# Side-chain swaps in a minibinder against a response regulatory domain

The target is a response regulatory domain-containing protein from Pseudomonadota, possibly just one domain of it: MDQRLPPHAPVICVVDDDDAVRRALEFALDLEGFAVETYASGEALLLRTQTDEPACLVIDERLPGVSGFDTLRQLRARHLGVPAILITSHPKPAIRAAAAAAGVPILEKPLLGETLVSAIREAIETRPPN

The starting design is an 88-residue minibinder: PYFNYRSQPRRVRRLFRRFARRLDRRDRRLFRRFLRADDPDAFIASLSPRERRTFANYSWLYMYLVRRFGNEEDEGEEEDEDEDEDED

Backbone model:
Amino acid sequence: MDQRLPPHAPVICVVDDDDAVRRALEFALDLEGFAVETYASGEALLLRTQTDEPACLVIDERLPGVSGFDTLRQLRARHLGVPAILITSHPKPAIRAAAAAAGVPILEKPLLGETLVSAIREAIETRPPN
Amino acid sequence: PYFNYRSQPRRVRRLFRRFARRLDRRDRRLFRRFLRADDPDAFIASLSPRERRTFANYSWLYMYLVRRFGNEEDEGEEEDEDEDEDED
């Protein structure tokens, strides 16, 4: 195996309107070897102009303004299918059905142990070709 | 205290201190108030609505760190670093 080039840390985009959530997730995901970008709103993520694609999106479903689901839909209309994980406190049946139809895992708050990290790693490893 | 530095494994304490250094002073003060509270229910009852939301996220991180790194006993050795003692 040739490993002369240093690996890039996969970039995780975290969207949540609560600063404490963004900081906690950034801290936890940094410990797991990810580069983390945080956004306070769906609108802020939609304005992302970085040329490197994120490896995974972690999006709070309940956002002021553009919801987490609507943010993901708009992003996917403009980009290749970046893996995404939806976070919510109370997943209603309609949200669960919509997420399943979109192939988007839901994780319930409070997040337990290594569940988020495992979901992110799995999403990256099983990323569909498109 | 429910969330006292001494009561946590060394690795967890180190990681919490690292996390706290990244917070602004208001959130750092809230975090330290929680760590030193004798009665968690009274502490929670004292929180504003904004503080309750922030605290919910600290408890998530606590559970994550404890489950991820907290299965080690750290009883005979202490790494006491004084730089994170804020006084408000």

The site consists of a helical stretch of the target, from Asp19 to Glu32, and a neighbouring loop, from Pro110 to Glu114. The helix presents small alanines alongside the larger Phe27 and Leu31, and the binder meets the site with its first and fourth helices. All structures and outcomes here are computed rather than measured, so treat them as plausible guesses.

1. Does F19L do anything to predicted binding? Yes, it weakens it greatly. In the starting design, Phe19 on the binder's first helix rests against the target's Arg23, Ala24 and Phe27. With leucine there, the binder can no longer be placed reliably on the target. Leucine is still hydrophobic, so the size and flat face of the ring probably matter.

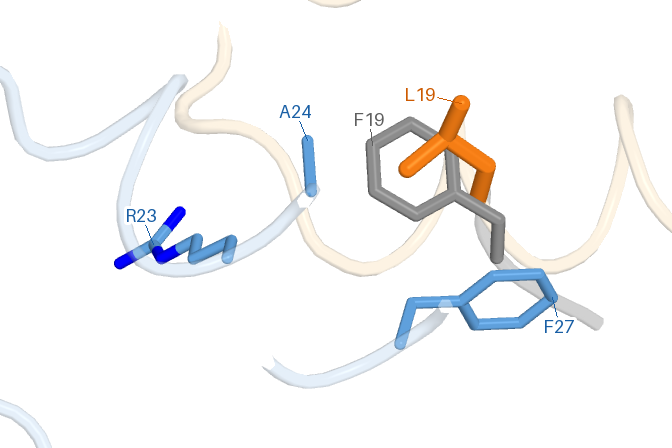
F19L beside target Arg23, Ala24 and Phe27, with the old side chain gray, the new one orange and target residues blue. Here and below, any dashes link polar atoms that lie close in one sampled model; the text goes by what most predictions agree on, which may be fewer bonds.

2. Does W60D leave predicted binding intact? Yes, and it improves it. Trp60, on the binder's fourth helix, lies against the target's Ala24 and Leu25. Aspartate engages the target's loop instead, touching Pro110 and Leu112 and hydrogen bonding to the backbone of Leu111 and Leu112. Loops often leave backbone NH groups exposed, and a carboxylate is a good partner for them, which likely explains the gain. This candidate becomes the best design so far.

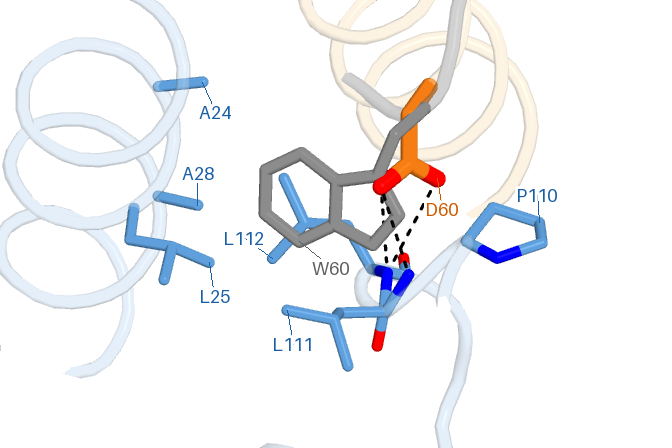
W60D with target Ala24, Leu25 and the loop from Pro110 to Leu112.

3. Would the L15N candidate bind better or worse than the best design so far? Worse, by prediction. Leu15 on the binder's first helix touches the target's Leu31, whereas asparagine sits against Phe27, and the binder's Leu65 loses its own contact with that ring. A polar amide is presumably a poor match for this greasy patch.

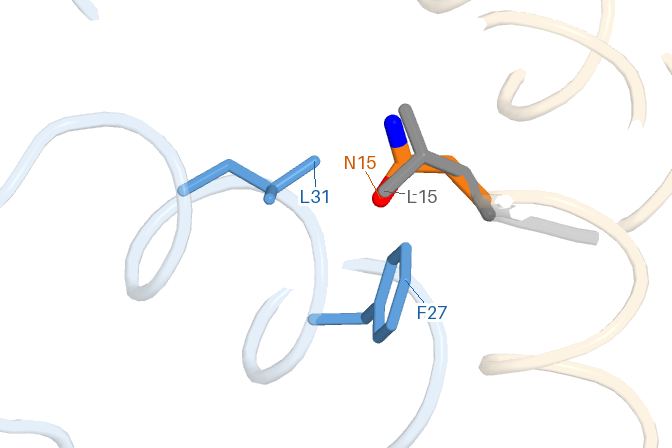
L15N near the target's Phe27 and Leu31.

4. Is it true that the D60E candidate and the best design so far bind about equally? True, as modelled. Glutamate keeps the hydrogen bonds to the backbone of the target's Leu111 and Leu112, and adds some packing against Leu111. The loop seems to accept a carboxylate on either length of side chain. With no clear gain, Asp60 stays.

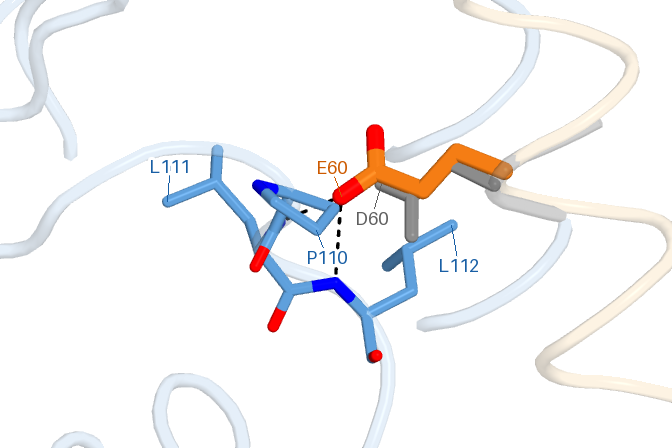
D60E beside the target's Pro110, Leu111 and Leu112.

5. Where does L61I land relative to the best design so far? Below it in predicted binding. Leu61, on the binder's fourth helix, spans the target's Ala24, Phe27 and Leu112, but isoleucine misses Phe27. The binder's Leu15 and Phe19 also lose touch with the target's Leu31 and Arg23, respectively. Isoleucine branches closer to the backbone, so shape appears to count here as well as hydrophobicity.

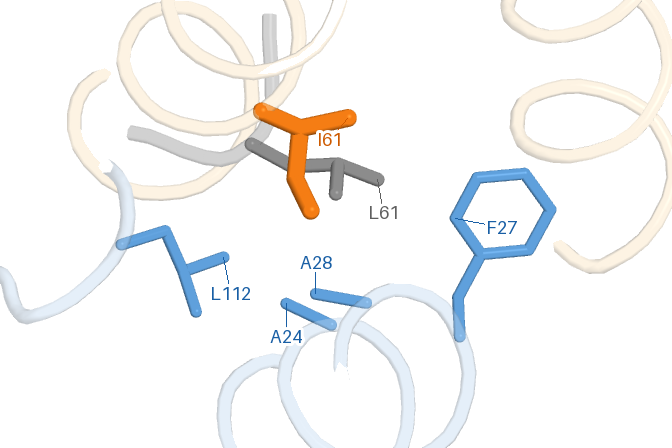
L61I among the target's Ala24, Phe27, Ala28 and Leu112.

6. Does D60I have any effect on modelled binding? Yes, it weakens it. Isoleucine still touches the target's Pro110 and Leu112, but its hydrocarbon side chain cannot make aspartate's hydrogen bonds to the loop backbone. Simply filling the space is apparently no substitute.

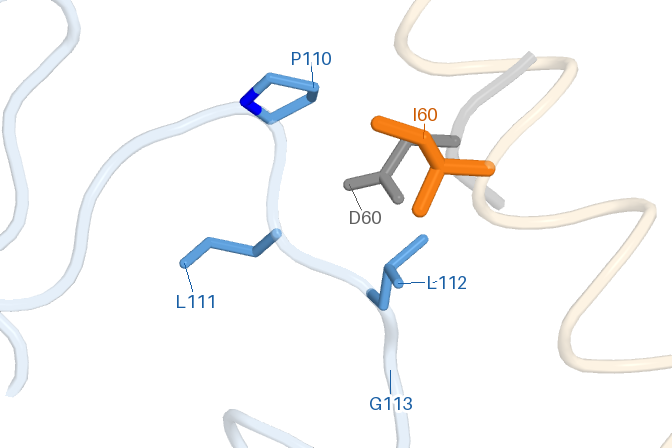
D60I with the target loop from Pro110 to Gly113.

7. Does predicted binding survive D60Y intact? No, it is impaired. Tyrosine leans on the target's Leu111, and the binder's Met63 picks up a contact with the target's Leu112, but the backbone hydrogen bonds are gone. Neither the hydroxyl nor the new packing seems to make up for the carboxylate.

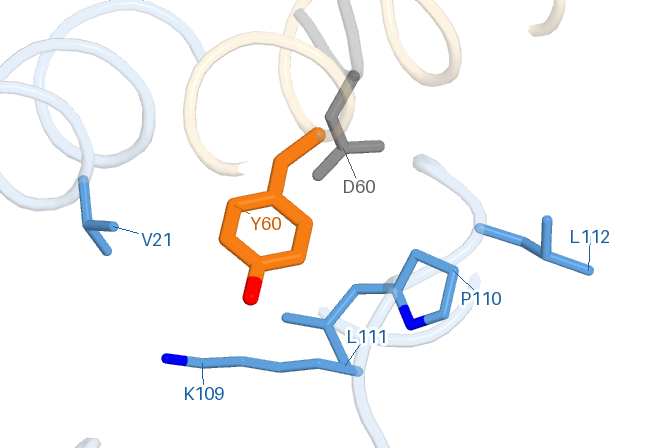
D60Y with target Val21 and Lys109 through Leu112.

8. Should we expect the F69Q candidate to bind better or worse than the best design so far? Far worse. Phe69, on the binder's fourth helix, covers the target's Leu31, and with glutamine the prediction settles on no dependable arrangement of the complex. This suggests that the hydrophobic contact anchors that end of the interface.

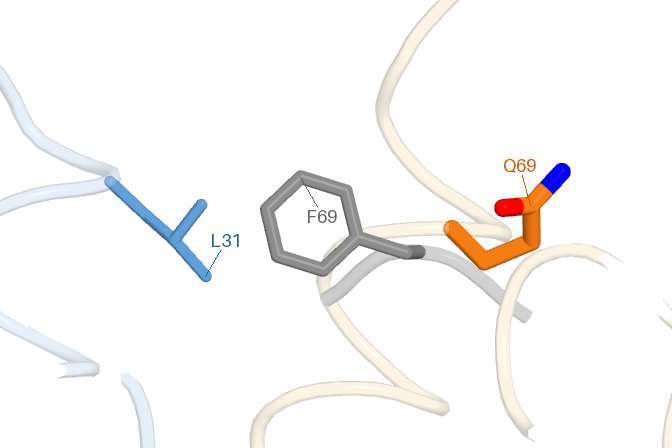
F69Q next to the target's Leu31.

9. Is the R18F candidate about equal to the best design so far? No, it is predicted to bind worse. At this position on the binder's first helix, both arginine and phenylalanine lie against the target's Phe27. Pairing two aromatic rings brings no new partner, and the binder's Leu15 comes away from the target's Leu31. The rigid ring may fit among its neighbours less easily than the flexible arginine.

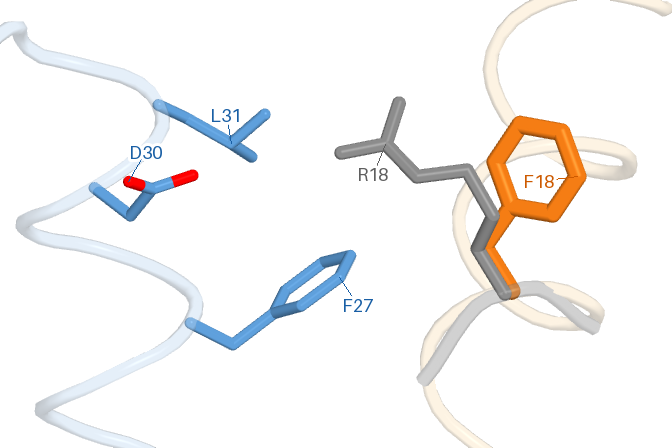
R18F with the target's Phe27, Asp30 and Leu31.

10. Where does N57A stand against the best design so far? Above it in computed binding. Asn57, on the binder's fourth helix, hydrogen bonds to the target's Asp18 in the starting design, but by now only nestles against Ala20 and Val21. Alanine keeps both contacts, probably at a lower cost than burying an amide. The binder's Thr54 and Asp60 gain packing with the target's Ala20 and Leu111, and its Tyr64 gains a hydrogen bond to the target's Ala28 backbone, although its Leu15 and Leu65 let go of Leu31 and Phe27. N57A is carried forward with W60D.

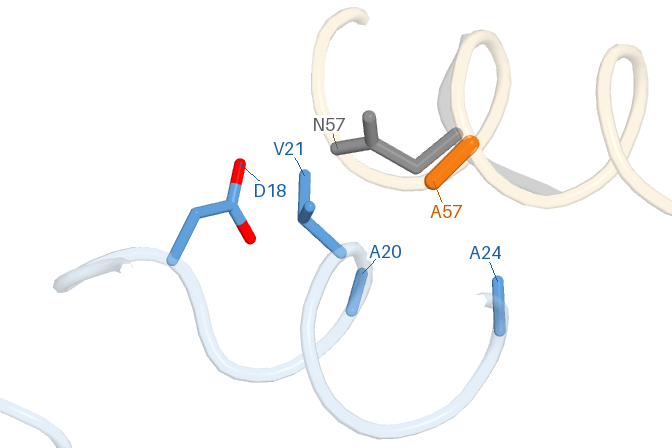
N57A among the target's Asp18, Ala20, Val21 and Ala24.

11. Does F3P change predicted binding at all? Not really, it's neutral. Position 3 lies in a binder loop, where neither phenylalanine nor proline keeps a lasting contact with the target. The binder's Tyr58 gains a contact with the target's Ala20, to no evident benefit, and the swap is not kept.

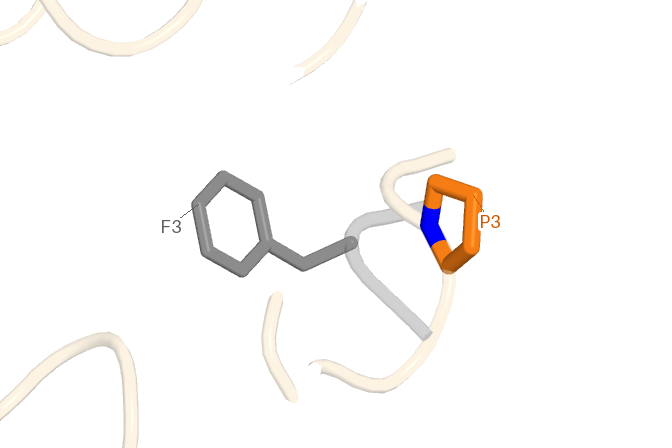
F3P, with the old binder laid onto the new pose and no target residue near enough to draw.

12. Does D24N leave modelled binding intact? Yes, essentially untouched. Asp24, in a binder loop, sits close to another negative charge, the target's Asp19. Asparagine removes the charge and only grazes that residue. Any repulsion is perhaps already softened by water, and Asp24 remains.

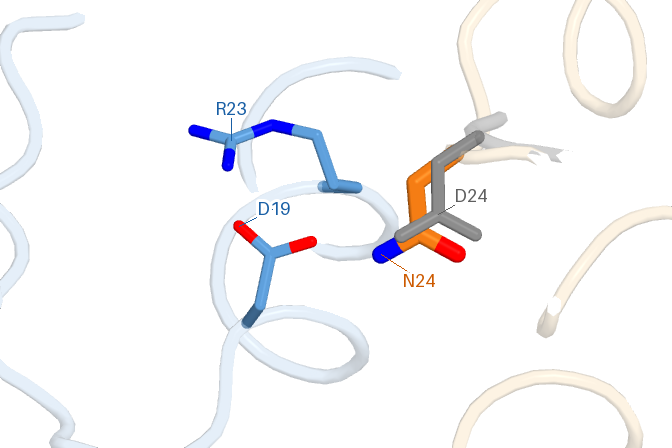
D24N near the target's Asp19 and Arg23.

13. Would F16S make for better or worse binding than the best design so far? Better, the prediction says. Neither residue at this position on the binder's first helix holds a contact with the target. Elsewhere, the binder's Leu15 regains the target's Leu31 and its Tyr58 meets Ala20, while its Thr54, Asp60 and Arg67 lose packing against Ala20, Leu111 and Glu114, respectively. These mixed changes do not clearly explain the gain. F16S joins W60D and N57A.

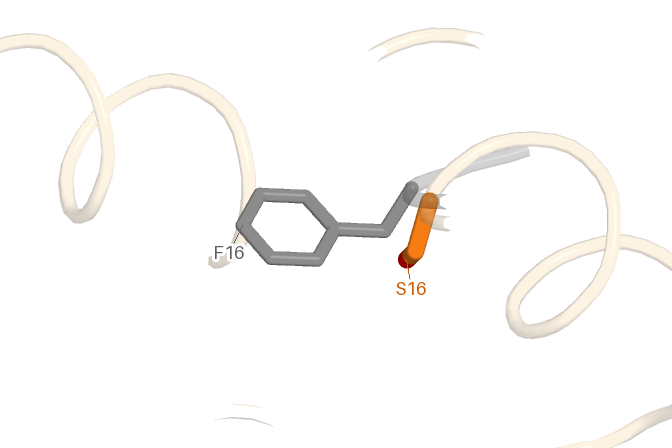
F16S, with no target residue close enough to be shown.

14. Is it fair to say that the A57S candidate matches the best design so far? No, its predicted binding is far worse. Where alanine sits against the target's Ala20 and Val21, serine only brushes them and Asp18, and the whole binder shifts. New contacts form along its fourth helix, but Leu15 and Phe19 lose the target's Leu31 and Arg23, and Asp60 loses its hydrogen bond to Leu111. As with asparagine, a polar group seems less welcome here than a plain methyl.

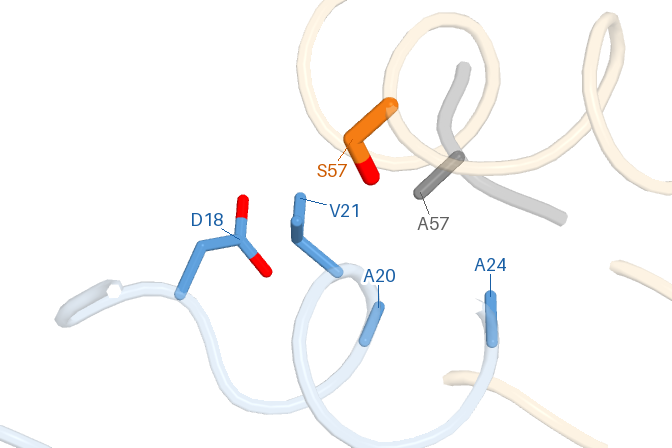
A57S with the target's Asp18, Ala20, Val21 and Ala24.

15. Where does D60F rank beside the best design so far? Far below it in modelled binding. Phenylalanine touches the target's Leu111 and Leu112 but gives up Pro110 and the hydrogen bonds to the loop backbone. Like tryptophan, isoleucine and tyrosine, it lacks the carboxylate that this loop appears to prefer.

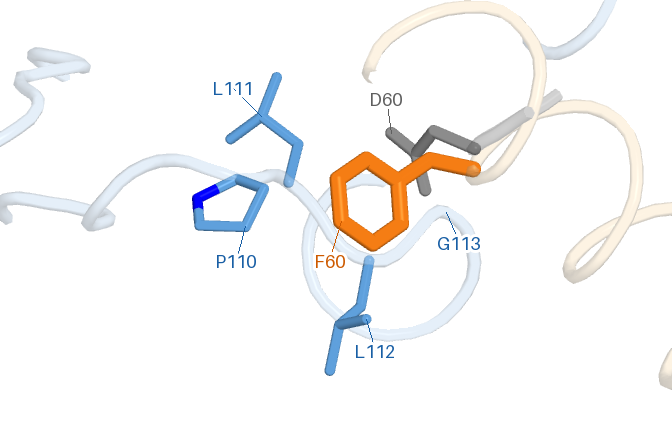
D60F beside target residues Pro110 through Gly113.

16. Does R22W make any difference to predicted binding? Yes, it weakens it sharply. Arg22, on the binder's first helix, lies against the target's Phe27. Tryptophan reaches Glu26 too, but the binder moves. Its Leu61 and Tyr64 find extra partners, while its Leu15, Phe19 and Ala57 part from the target's Leu31, Arg23 and Ala20. The bulky ring plausibly levers the binder out of a better fit.

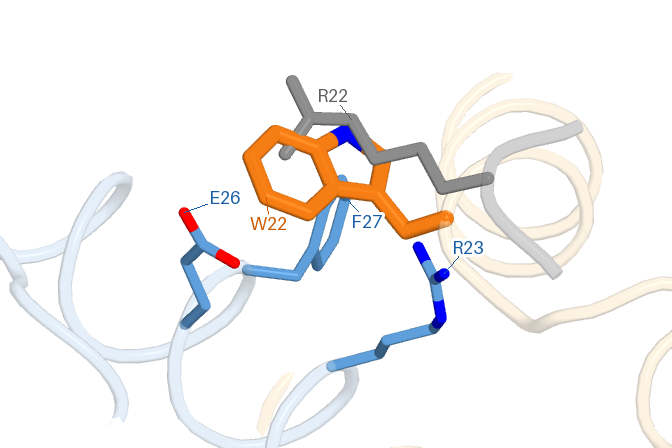
R22W with the target's Arg23, Glu26 and Phe27.

17. Does Y64H preserve computed binding? No, it impairs it. Tyr64, on the binder's fourth helix, touches the target's Ala28, Glu32 and Leu112, and hydrogen bonds to Glu32 and the Ala28 backbone. Histidine keeps the Glu32 bond and adds one to the Leu112 backbone, but loses Ala28 entirely and leaves the packing against Glu32 to the binder's Arg68. Tyrosine's longer reach probably bridges helix and loop better, and it stays.

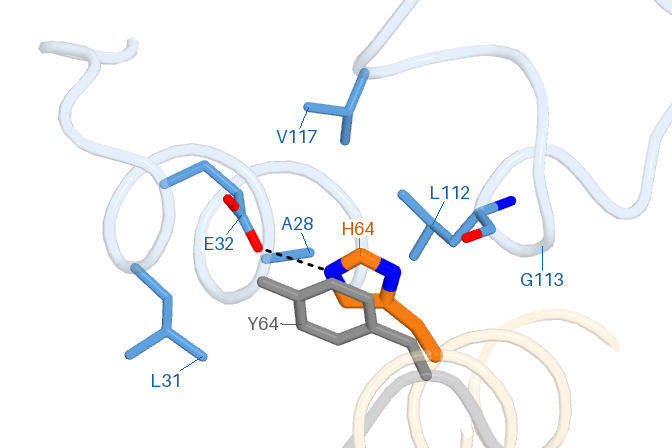
Y64H among target residues including Ala28, Glu32 and Leu112.

The best design overall carries F16S+N57A+W60D, has a confidently modelled interface and is predicted to bind far better than the start: PYFNYRSQPRRVRRLSRRFARRLDRRDRRLFRRFLRADDPDAFIASLSPRERRTFAAYSDLYMYLVRRFGNEEDEGEEEDEDEDEDED

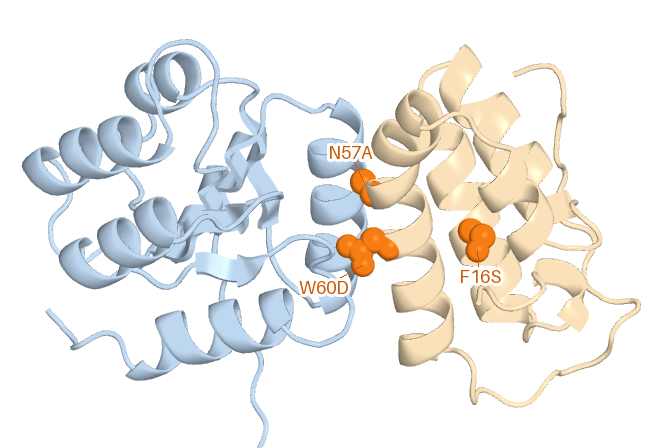
The final complex, with the target pale blue, the binder pale orange and the side chains that differ from the start as orange spheres.

So what does this target want from a binder? Along its helix, the predictions favor well-fitted hydrophobic side chains. The binder's Phe19 and Phe69 look like the anchors, one over the target's Ala24 and Phe27 and the other over Leu31. Leucines at binder positions 15 and 61 support them, and a small nonpolar alanine at 57 suits the target's Ala20 and Val21.

The favored polar groups have specific partners. Aspartate or glutamate at binder position 60 bonds to the backbone of the target's loop, and tyrosine at 64 bonds to Ala28 and Glu32. The binder's Arg67 and Arg68 form salt bridges with the target's Glu114 and Glu32, though no candidate tests them. Away from the interface, serine is favored over phenylalanine at binder position 16, for unclear reasons.

The predictions argue against polar replacements at binder positions 15, 57 and 69, hydrophobic or aromatic ones at 60, and aromatic rings in place of Arg18 or Arg22. Even swaps as mild-looking as F19L and L61I cost predicted binding, so the shape of a side chain deserves as much attention as its chemical class.